The target is a bacterial YkgJ family cysteine cluster protein.

Target sequence: MFNKHSAKSGRKQAKRQKDEKREKNPCEKCIPAKCCMYFSIEIDEPEDEGDYDDLLWIIAHKDVEIYVNDDKWYLMVQTPCRFYDPVRGCLIYPRRPRICREHRLEECEFDEDYGFDLHFHSFEELDRYIRNNT

Starting nanobody, numbered sequentially along the chain: EVQLVESGGGQVETGGSLRLSCQASGSTSSPNYYAWFRQRPGKEREFVATIISTGGTITYGSSVKGRFTISRDNAKSTVYLQMNSLKPEDTAVYYCYALLGFRDSWGQGTQVTVSS

This is the structural model for those sequences.
Amino acid sequence: MFNKHSAKSGRKQAKRQKDEKREKNPCEKCIPAKCCMYFSIEIDEPEDEGDYDDLLWIIAHKDVEIYVNDDKWYLMVQTPCRFYDPVRGCLIYPRRPRICREHRLEECEFDEDYGFDLHFHSFEELDRYIRNNT
Amino acid sequence: EVQLVESGGGQVETGGSLRLSCQASGSTSSPNYYAWFRQRPGKEREFVATIISTGGTITYGSSVKGRFTISRDNAKSTVYLQMNSLKPEDTAVYYCYALLGFRDSWGQGTQVTVSS
Repeated sequence: MFNKHSAKSGRKQAKRQKDEKREKNPCEKCIPAKCCMYFSIEIDEPEDEGDYDDLLWIIAHKDVEIYVNDDKWYLMVQTPCRFYDPVRGCLIYPRRPRICREHRLEECEFDEDYGFDLHFHSFEELDRYIRNNT
Repeated sequence: EVQLVESGGGQVETGGSLRLSCQASGSTSSPNYYAWFRQRPGKEREFVATIISTGGTITYGSSVKGRFTISRDNAKSTVYLQMNSLKPEDTAVYYCYALLGFRDSWGQGTQVTVSS
């Protein structure tokens, strides 16, 4: 079953350059490679006003978002991987970190609707949530 | 969902200039990542330029670097592509792309035709 509440793993698809004996890199067709445009880190669920205030400080920074999926809280940073080339794909494909290597083709997805339980794109969105739920 | 509307395409002679615009709507937040792609006749879609909101990180495809300039106006949720010194090889349908969180959107495209 496709889990519309699953957190995005943030795995990168890498392309191996100039190796004729290796498998084709399917990430050449995934333009832009969404999994190379951000990373996410699981964070502790906020339990009190101090915890929520810490999250406000975090999301006050640009390109930082917070989302909740399957009761787990995540910090997301929107930043392109330095080894992603929009023309050539992953410049270090044969040497990808483990998280990128373990990402299977069938799991390479940004379906239209990954539906998170909660998603805060900005300081104002999180601040509003806190006011309405505490 | 973010909706993207391109404008500014058209026909121009070699050496001319055009400015494409892409306005994002349908969200309370501005996208953090914009890009332009193009599809030339008989070719696969290719990357043209990208801009990230923080730090203004900008990247260009090698065939357009030095001739094209991407910029954005966050207050208007709009990204621009200034295309100078146009060549017949730049003839293509140009697509705006935006990413907000995990959701992406593509515009319907605008035709740019560069005549010799």

All structures and outcomes below are computed predictions that no experiment has verified.

Q: What happens with S53->A/D104->N, in the binder's CDR2 and CDR3?

A: The mutant is predicted to bind worse. It gives up a hydroxyl and a negative charge, but neither it nor the starting baseline is placed reliably on the target, so contacts cannot explain why.

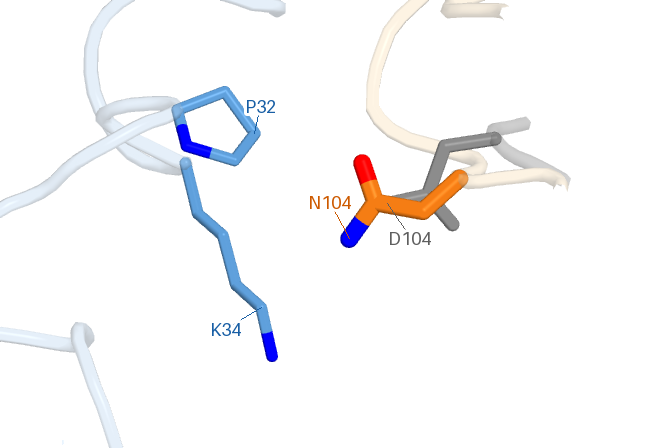
D104->N near target P32 and K34, with the old side chain gray, the new one orange and target residues blue. Each close-up shows one of several predicted models, with close polar atoms joined by dashes; the discussion ignores those that don't recur across predictions.

Q: What about T54->I/D104->Q, in the same loops?

A: Predicted binding is again worse. A greasier position 54 and a neutral 104 leave the placement uncertain and the cause unknown.

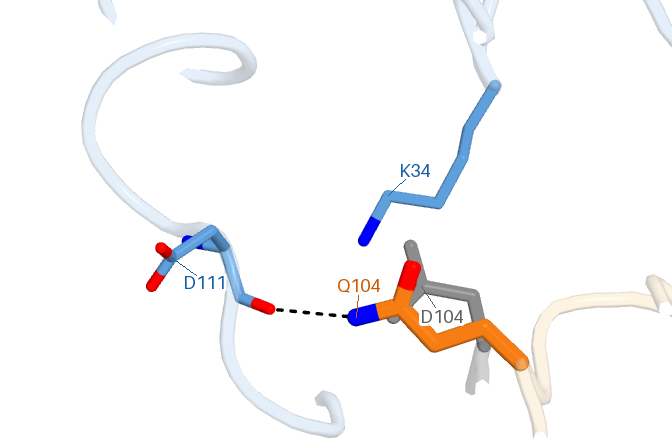
D104->Q near target K34 and D111.

Q: How does Y97->F/G101->W, within CDR3, compare?

A: It is predicted to bind worse. It trims a hydroxyl and adds a bulky ring, still without a trustworthy interface to interpret.

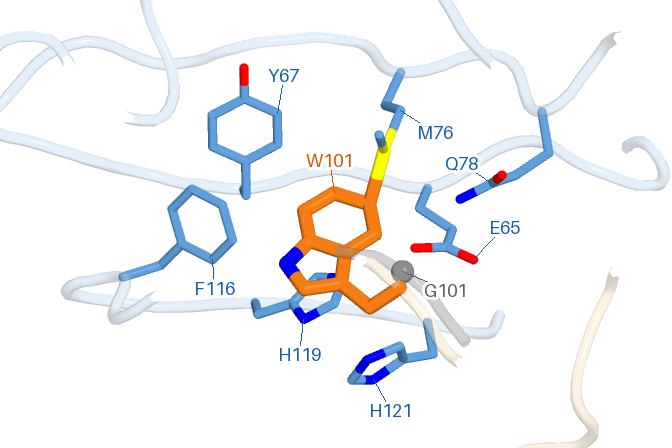
G101->W near target E65, M76 and Q78.

Q: What does N32->V/Y33->F do in CDR1?

A: This mutant is predicted to bind far better and becomes the baseline. A well-defined interface appears: V32 rests against target M37, Q78 and P80, and F33 against target I31, P32 and M37. Shedding polar groups probably suits this largely nonpolar patch, though neither replacement is tested alone.

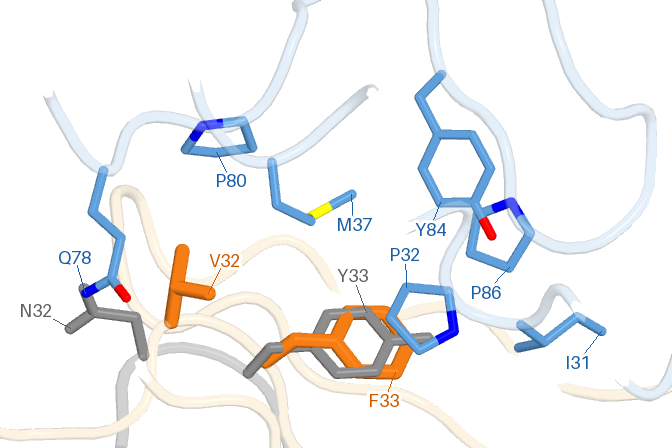
N32->V/Y33->F near target I31, P32, M37 and P80.

Q: What follows from F33->Y/L100->P, in CDR1 and CDR3?

A: Predicted binding is far worse, and the placement turns uncertain. A hydroxyl returns to the ring that met target I31, P32 and M37, while proline constrains the backbone where L100 grazed target Q78. Either could be responsible.

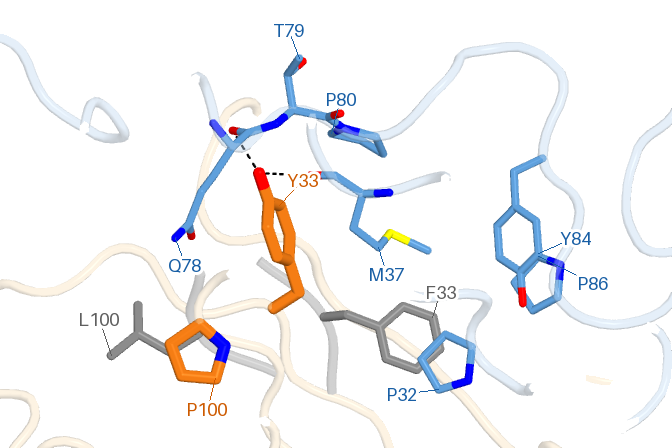
F33->Y/L100->P near target P32, M37 and Q78.

Q: And I52->E/G101->S, in CDR2 and CDR3?

A: The mutant is predicted to bind far worse, with no dependable placement. In the baseline, I52 lies against target P80 and the G101 backbone hydrogen-bonds to target Q78. A charge may be unwelcome beside that proline, or serine may disturb the loop.

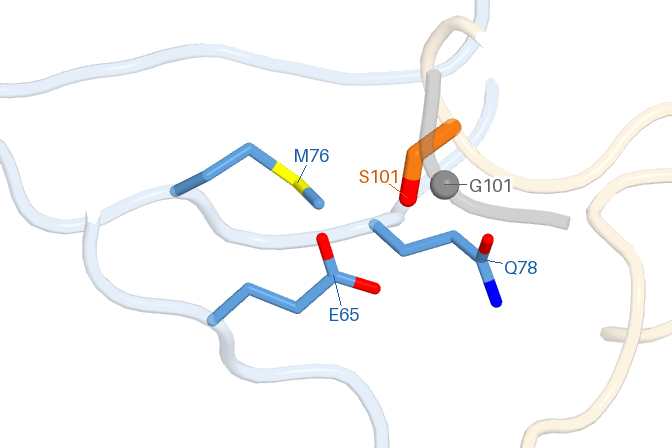
G101->S near target E65, M76 and Q78.

Q: What is the effect of Y34->E alone, in CDR1?

A: It is predicted to bind better, and E34 joins the baseline. Neither tyrosine nor glutamate keeps a consistent hold on the target, so contacts do not explain the gain.

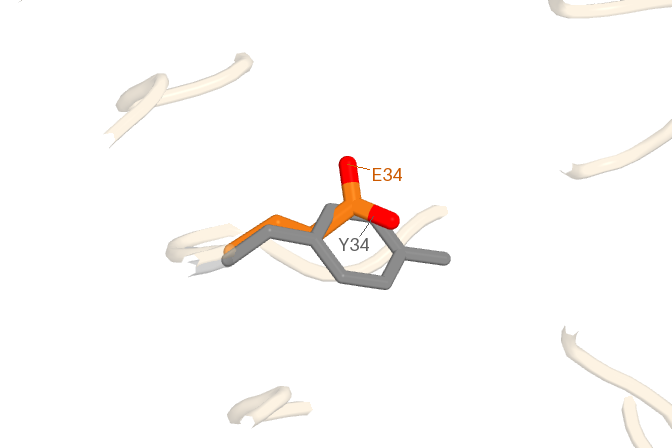
Y34->E, with no target residue close enough to draw.

Q: How does F33->H/T50->K/I52->R/F102->L, spanning all three CDRs, fare?

A: Far worse binding is predicted, and the placement becomes unreliable. Baseline F33 meets target P32 and M37, T50 meets target P86, and I52 meets target P80, Y84 and P86. F102 nestles among target Y38, Y67, M76, Y114, F116 and H119. Polar or charged groups at the first three positions and a lost ring at the last plausibly all fit poorly.

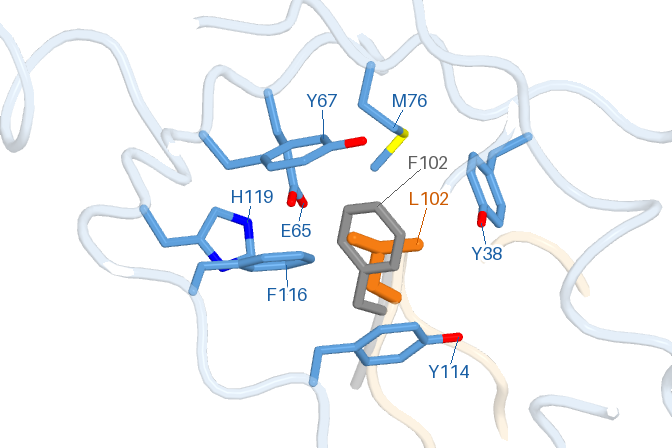
F102->L near target Y38, Y67, M76 and F116.

Q: What comes of F33->M/T54->S, in CDR1 and CDR2?

A: The mutant is predicted to bind worse. M33 keeps target P32 but trades M37 for I31, and S54 loses threonine's contact with target P80. Binder F47 also leaves target V87. A flexible chain may fill the space less well than a ring, though the missing methyl at 54 could matter too.

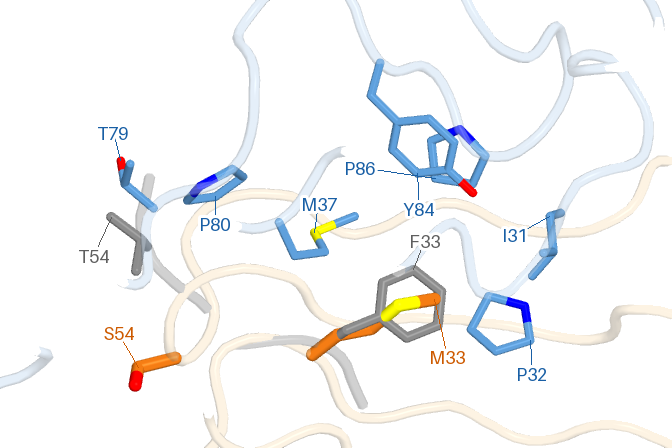
F33->M/T54->S near target P32, M37 and P80.

Q: Where does S29->N/S53->G/G55->D/L100->V, across the three CDRs, lead?

A: Predicted binding is better, and all four replacements enter the baseline. Unlike serine, N29 hydrogen-bonds to the backbone of target D63, and binder V32 now reaches target T79. G53 brushes target P80, position 55 stays unengaged, and V100 grazes target Q78 as leucine did. The new hydrogen bond may help, but its share is not isolated.

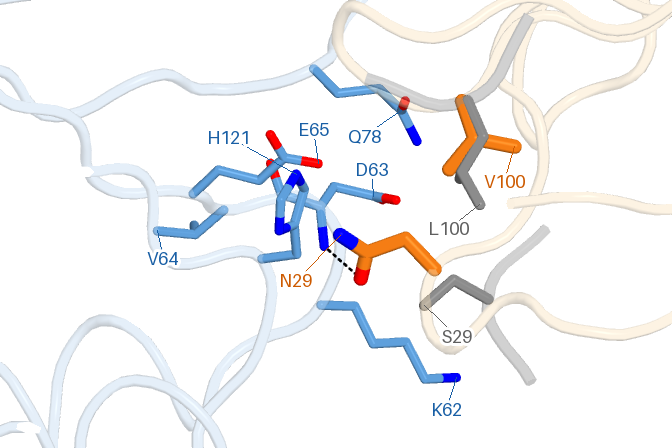
S29->N/L100->V near target D63 and Q78.

Q: What happens with F33->Y/V100->L, in CDR1 and CDR3?

A: This mutant is predicted to bind far worse. Y33 still meets target P32 and M37, and L100 skims target E65 as well as Q78. However, binder N29 loses its bond to target D63, and binder F47 leaves target I31. Since earlier baselines tolerated L100, the hydroxyl on a nonpolar patch is the likelier suspect.

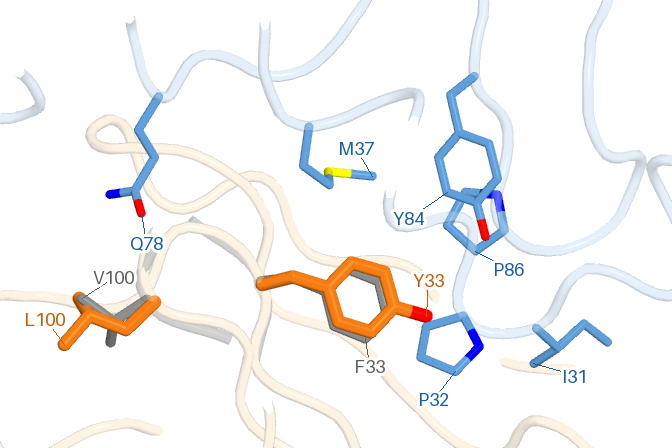
F33->Y/V100->L near target P32, M37 and Q78.

Q: How about S30->N/G101->D, in the same loops?

A: It is predicted to bind worse. Both positions lose their backbone hydrogen bonds to target Q78. N30 only brushes target D63, while D101 brushes target Q78 and the like-charged E65. Binder N29 loses its bond, L99 leaves target K34, and F102 shifts from target Y67 toward D63, E65 and V77. The loops seem to slip out of position.

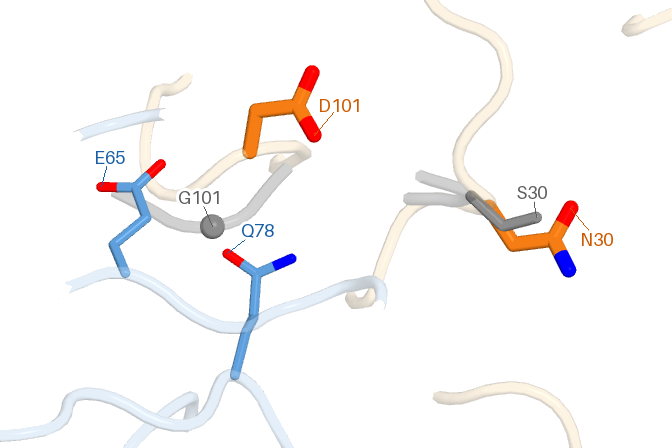
S30->N/G101->D near target E65 and Q78.

Q: What does V32->I/G101->L do, enlarging residues in CDR1 and CDR3?

A: Predicted binding is worse. I32 keeps valine's partners, and L101 retains the backbone bond to target Q78 while reaching target Y38, E65 and M76. Binder L99 gains target P32, but F102 loses target Y67. Extra contact need not help, perhaps because it nudges a well-seated neighbor.

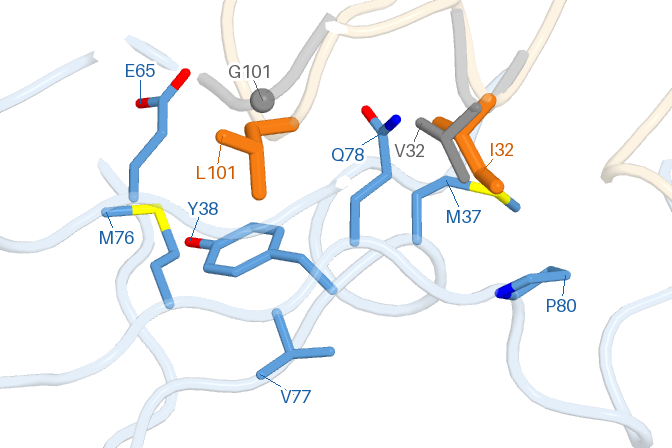
V32->I/G101->L near target M37, Y38, M76 and Q78.

Q: How does S30->A/V32->I/F33->R/L99->I, in CDR1 and CDR3, compare?

A: The prediction is far worse binding, without a reliable placement. Baseline S30 bonds to target Q78, while V32, F33 and L99 all converge on target M37. Charged arginine seems ill suited there, but the other replacements may contribute.

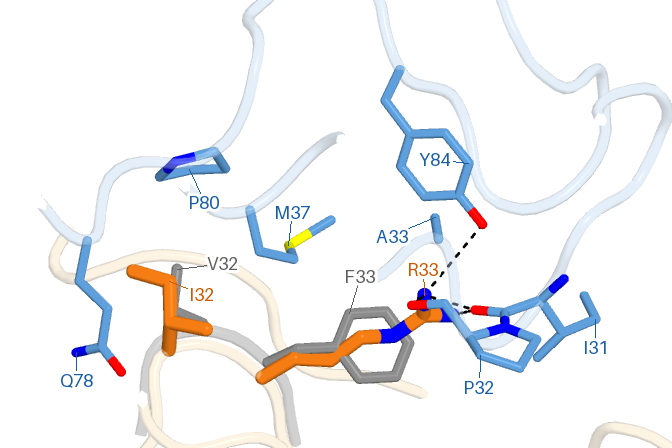
V32->I/F33->R near target P32, M37 and P80.

Q: And V32->T/F102->D, in those loops again?

A: The mutant is predicted to bind far worse. T32 loses target T79. D102 keeps target Y38, M76 and F116, but loses Y67 and Y114 and sits near the negative E65. Binder N29 gains a hydrogen bond to target E65, while S30 loses its bond to target Q78 and F47 leaves target V87. Charge repulsion and lost nonpolar contact probably combine.

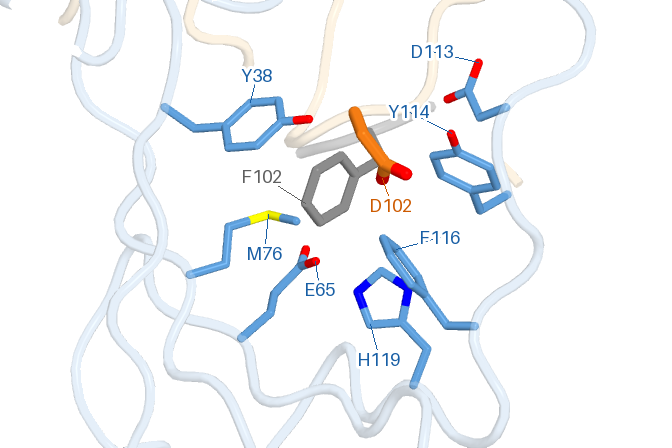
F102->D near target Y38, E65, Y114 and F116.

Q: What comes of S30->T/G53->F/L99->Y/D104->T, across the three CDRs?

A: Predicted binding is far worse. T30 loses the backbone bond to target Q78, F53 finds no lasting partner, and Y99 keeps leucine's contacts with target K34 and M37. T104 touches target K34 but cannot form aspartate's salt bridge. Binder N29 loses its bond and I52 leaves target Y84 and P86. These scattered losses apparently outweigh a new hydrogen bond from binder R103 to target H121.

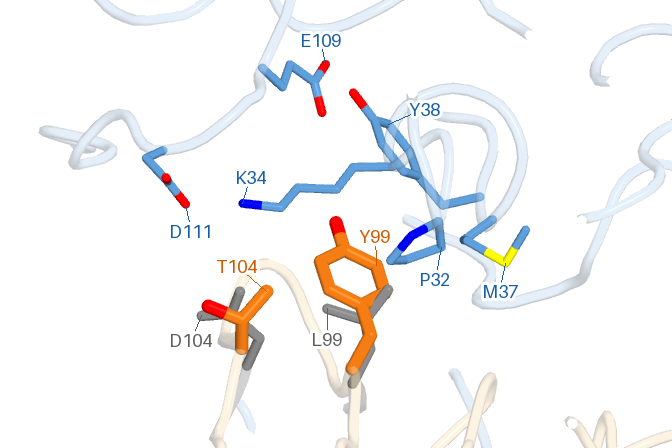
L99->Y/D104->T near target K34 and M37.

Q: What is the effect of G101->P/D104->E, within CDR3?

A: Predicted binding is about the same, so the baseline stays. P101 trades the backbone bond to target Q78 for contact with target Y38, M76 and Q78. E104 preserves the salt bridge to target K34 and makes a backbone bond to target E112, though their like charges come close. Binder N29 switches from target D63 to E65, R103 bonds to target H121, and V32 leaves target T79. Gains and losses seem to cancel.

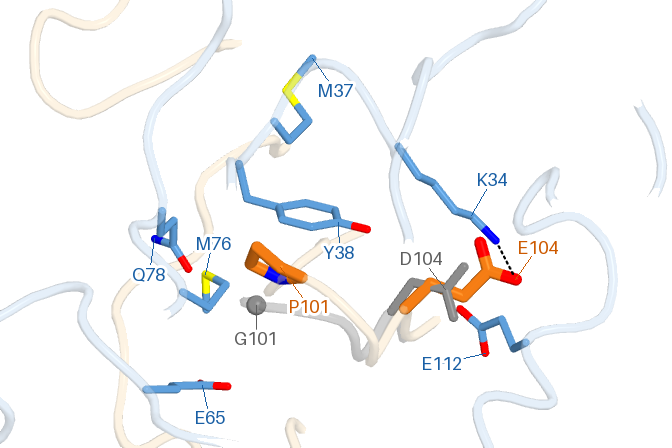
G101->P/D104->E near target K34, Y38, Q78 and E112.

Q: How does I52->S/Y97->H, in CDR2 and CDR3, fare?

A: It is predicted to bind worse. H97 touches target P32 as tyrosine did, but S52 loses target Y84 and P86 and only grazes P80. Binder T54 gains target P80, and the F102 backbone bonds to target K34. These gains probably cannot make up for isoleucine's nonpolar bulk.

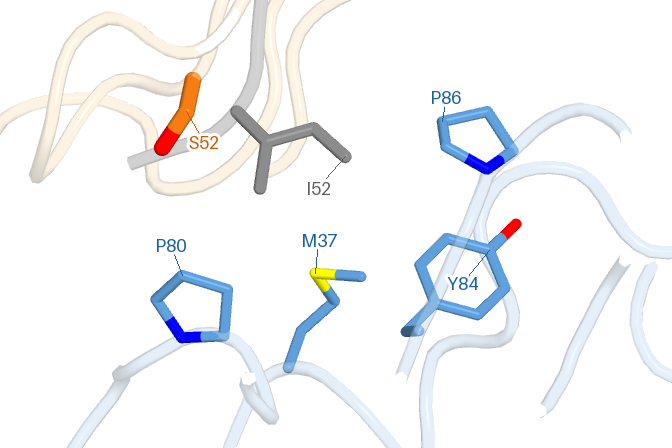
I52->S near target P80, Y84 and P86.

The best design overall carries S29->N/N32->V/Y33->F/Y34->E/S53->G/G55->D/L100->V. It has a confidently modelled interface and is predicted to bind far better than the starting nanobody.

Final sequence: EVQLVESGGGQVETGGSLRLSCQASGSTNSPVFEAWFRQRPGKEREFVATIIGTDGTITYGSSVKGRFTISRDNAKSTVYLQMNSLKPEDTAVYYCYALVGFRDSWGQGTQVTVSS

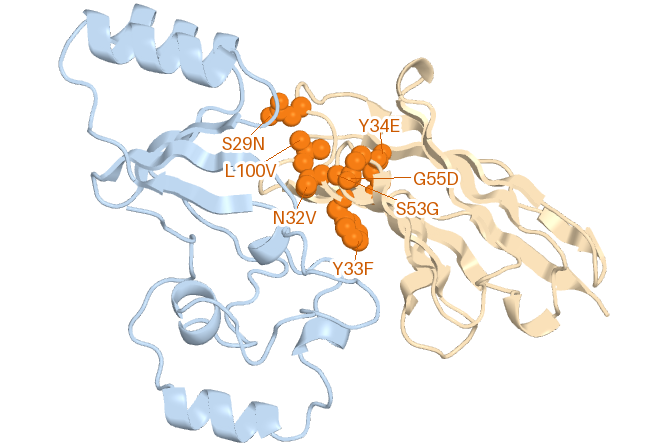
The final complex, with the target pale blue, the binder pale orange and side chains that differ from the start as orange spheres.

The predictions favor nonpolar side chains on three patches of this target. Around target I31, P32, M37 and P80, they favor a compact V32 and a hydroxyl-free F33 in the binder, supported by L99, Y97 and the framework's F37 and F47. Target P80, Y84 and P86 suit a branched hydrophobic residue such as binder I52, with T50 and T59 also meeting the last proline. The cluster of target Y38, Y67, M76, Y114 and F116 suits an aromatic ring, binder F102.

Polar contacts complete the interface: binder N29 to the target D63 backbone, the binder's S30 and G101 backbones to target Q78, and an acidic residue at 104 to target K34. Glutamate is also favored over tyrosine at binder position 34, for reasons the contacts do not reveal.

The predictions argue against polar or charged replacements at binder positions 32, 33, 52 and 102, acidic groups near target E65, and bulk that displaces F102. Most of these lessons come from combined replacements, so each is an inference about the individual position.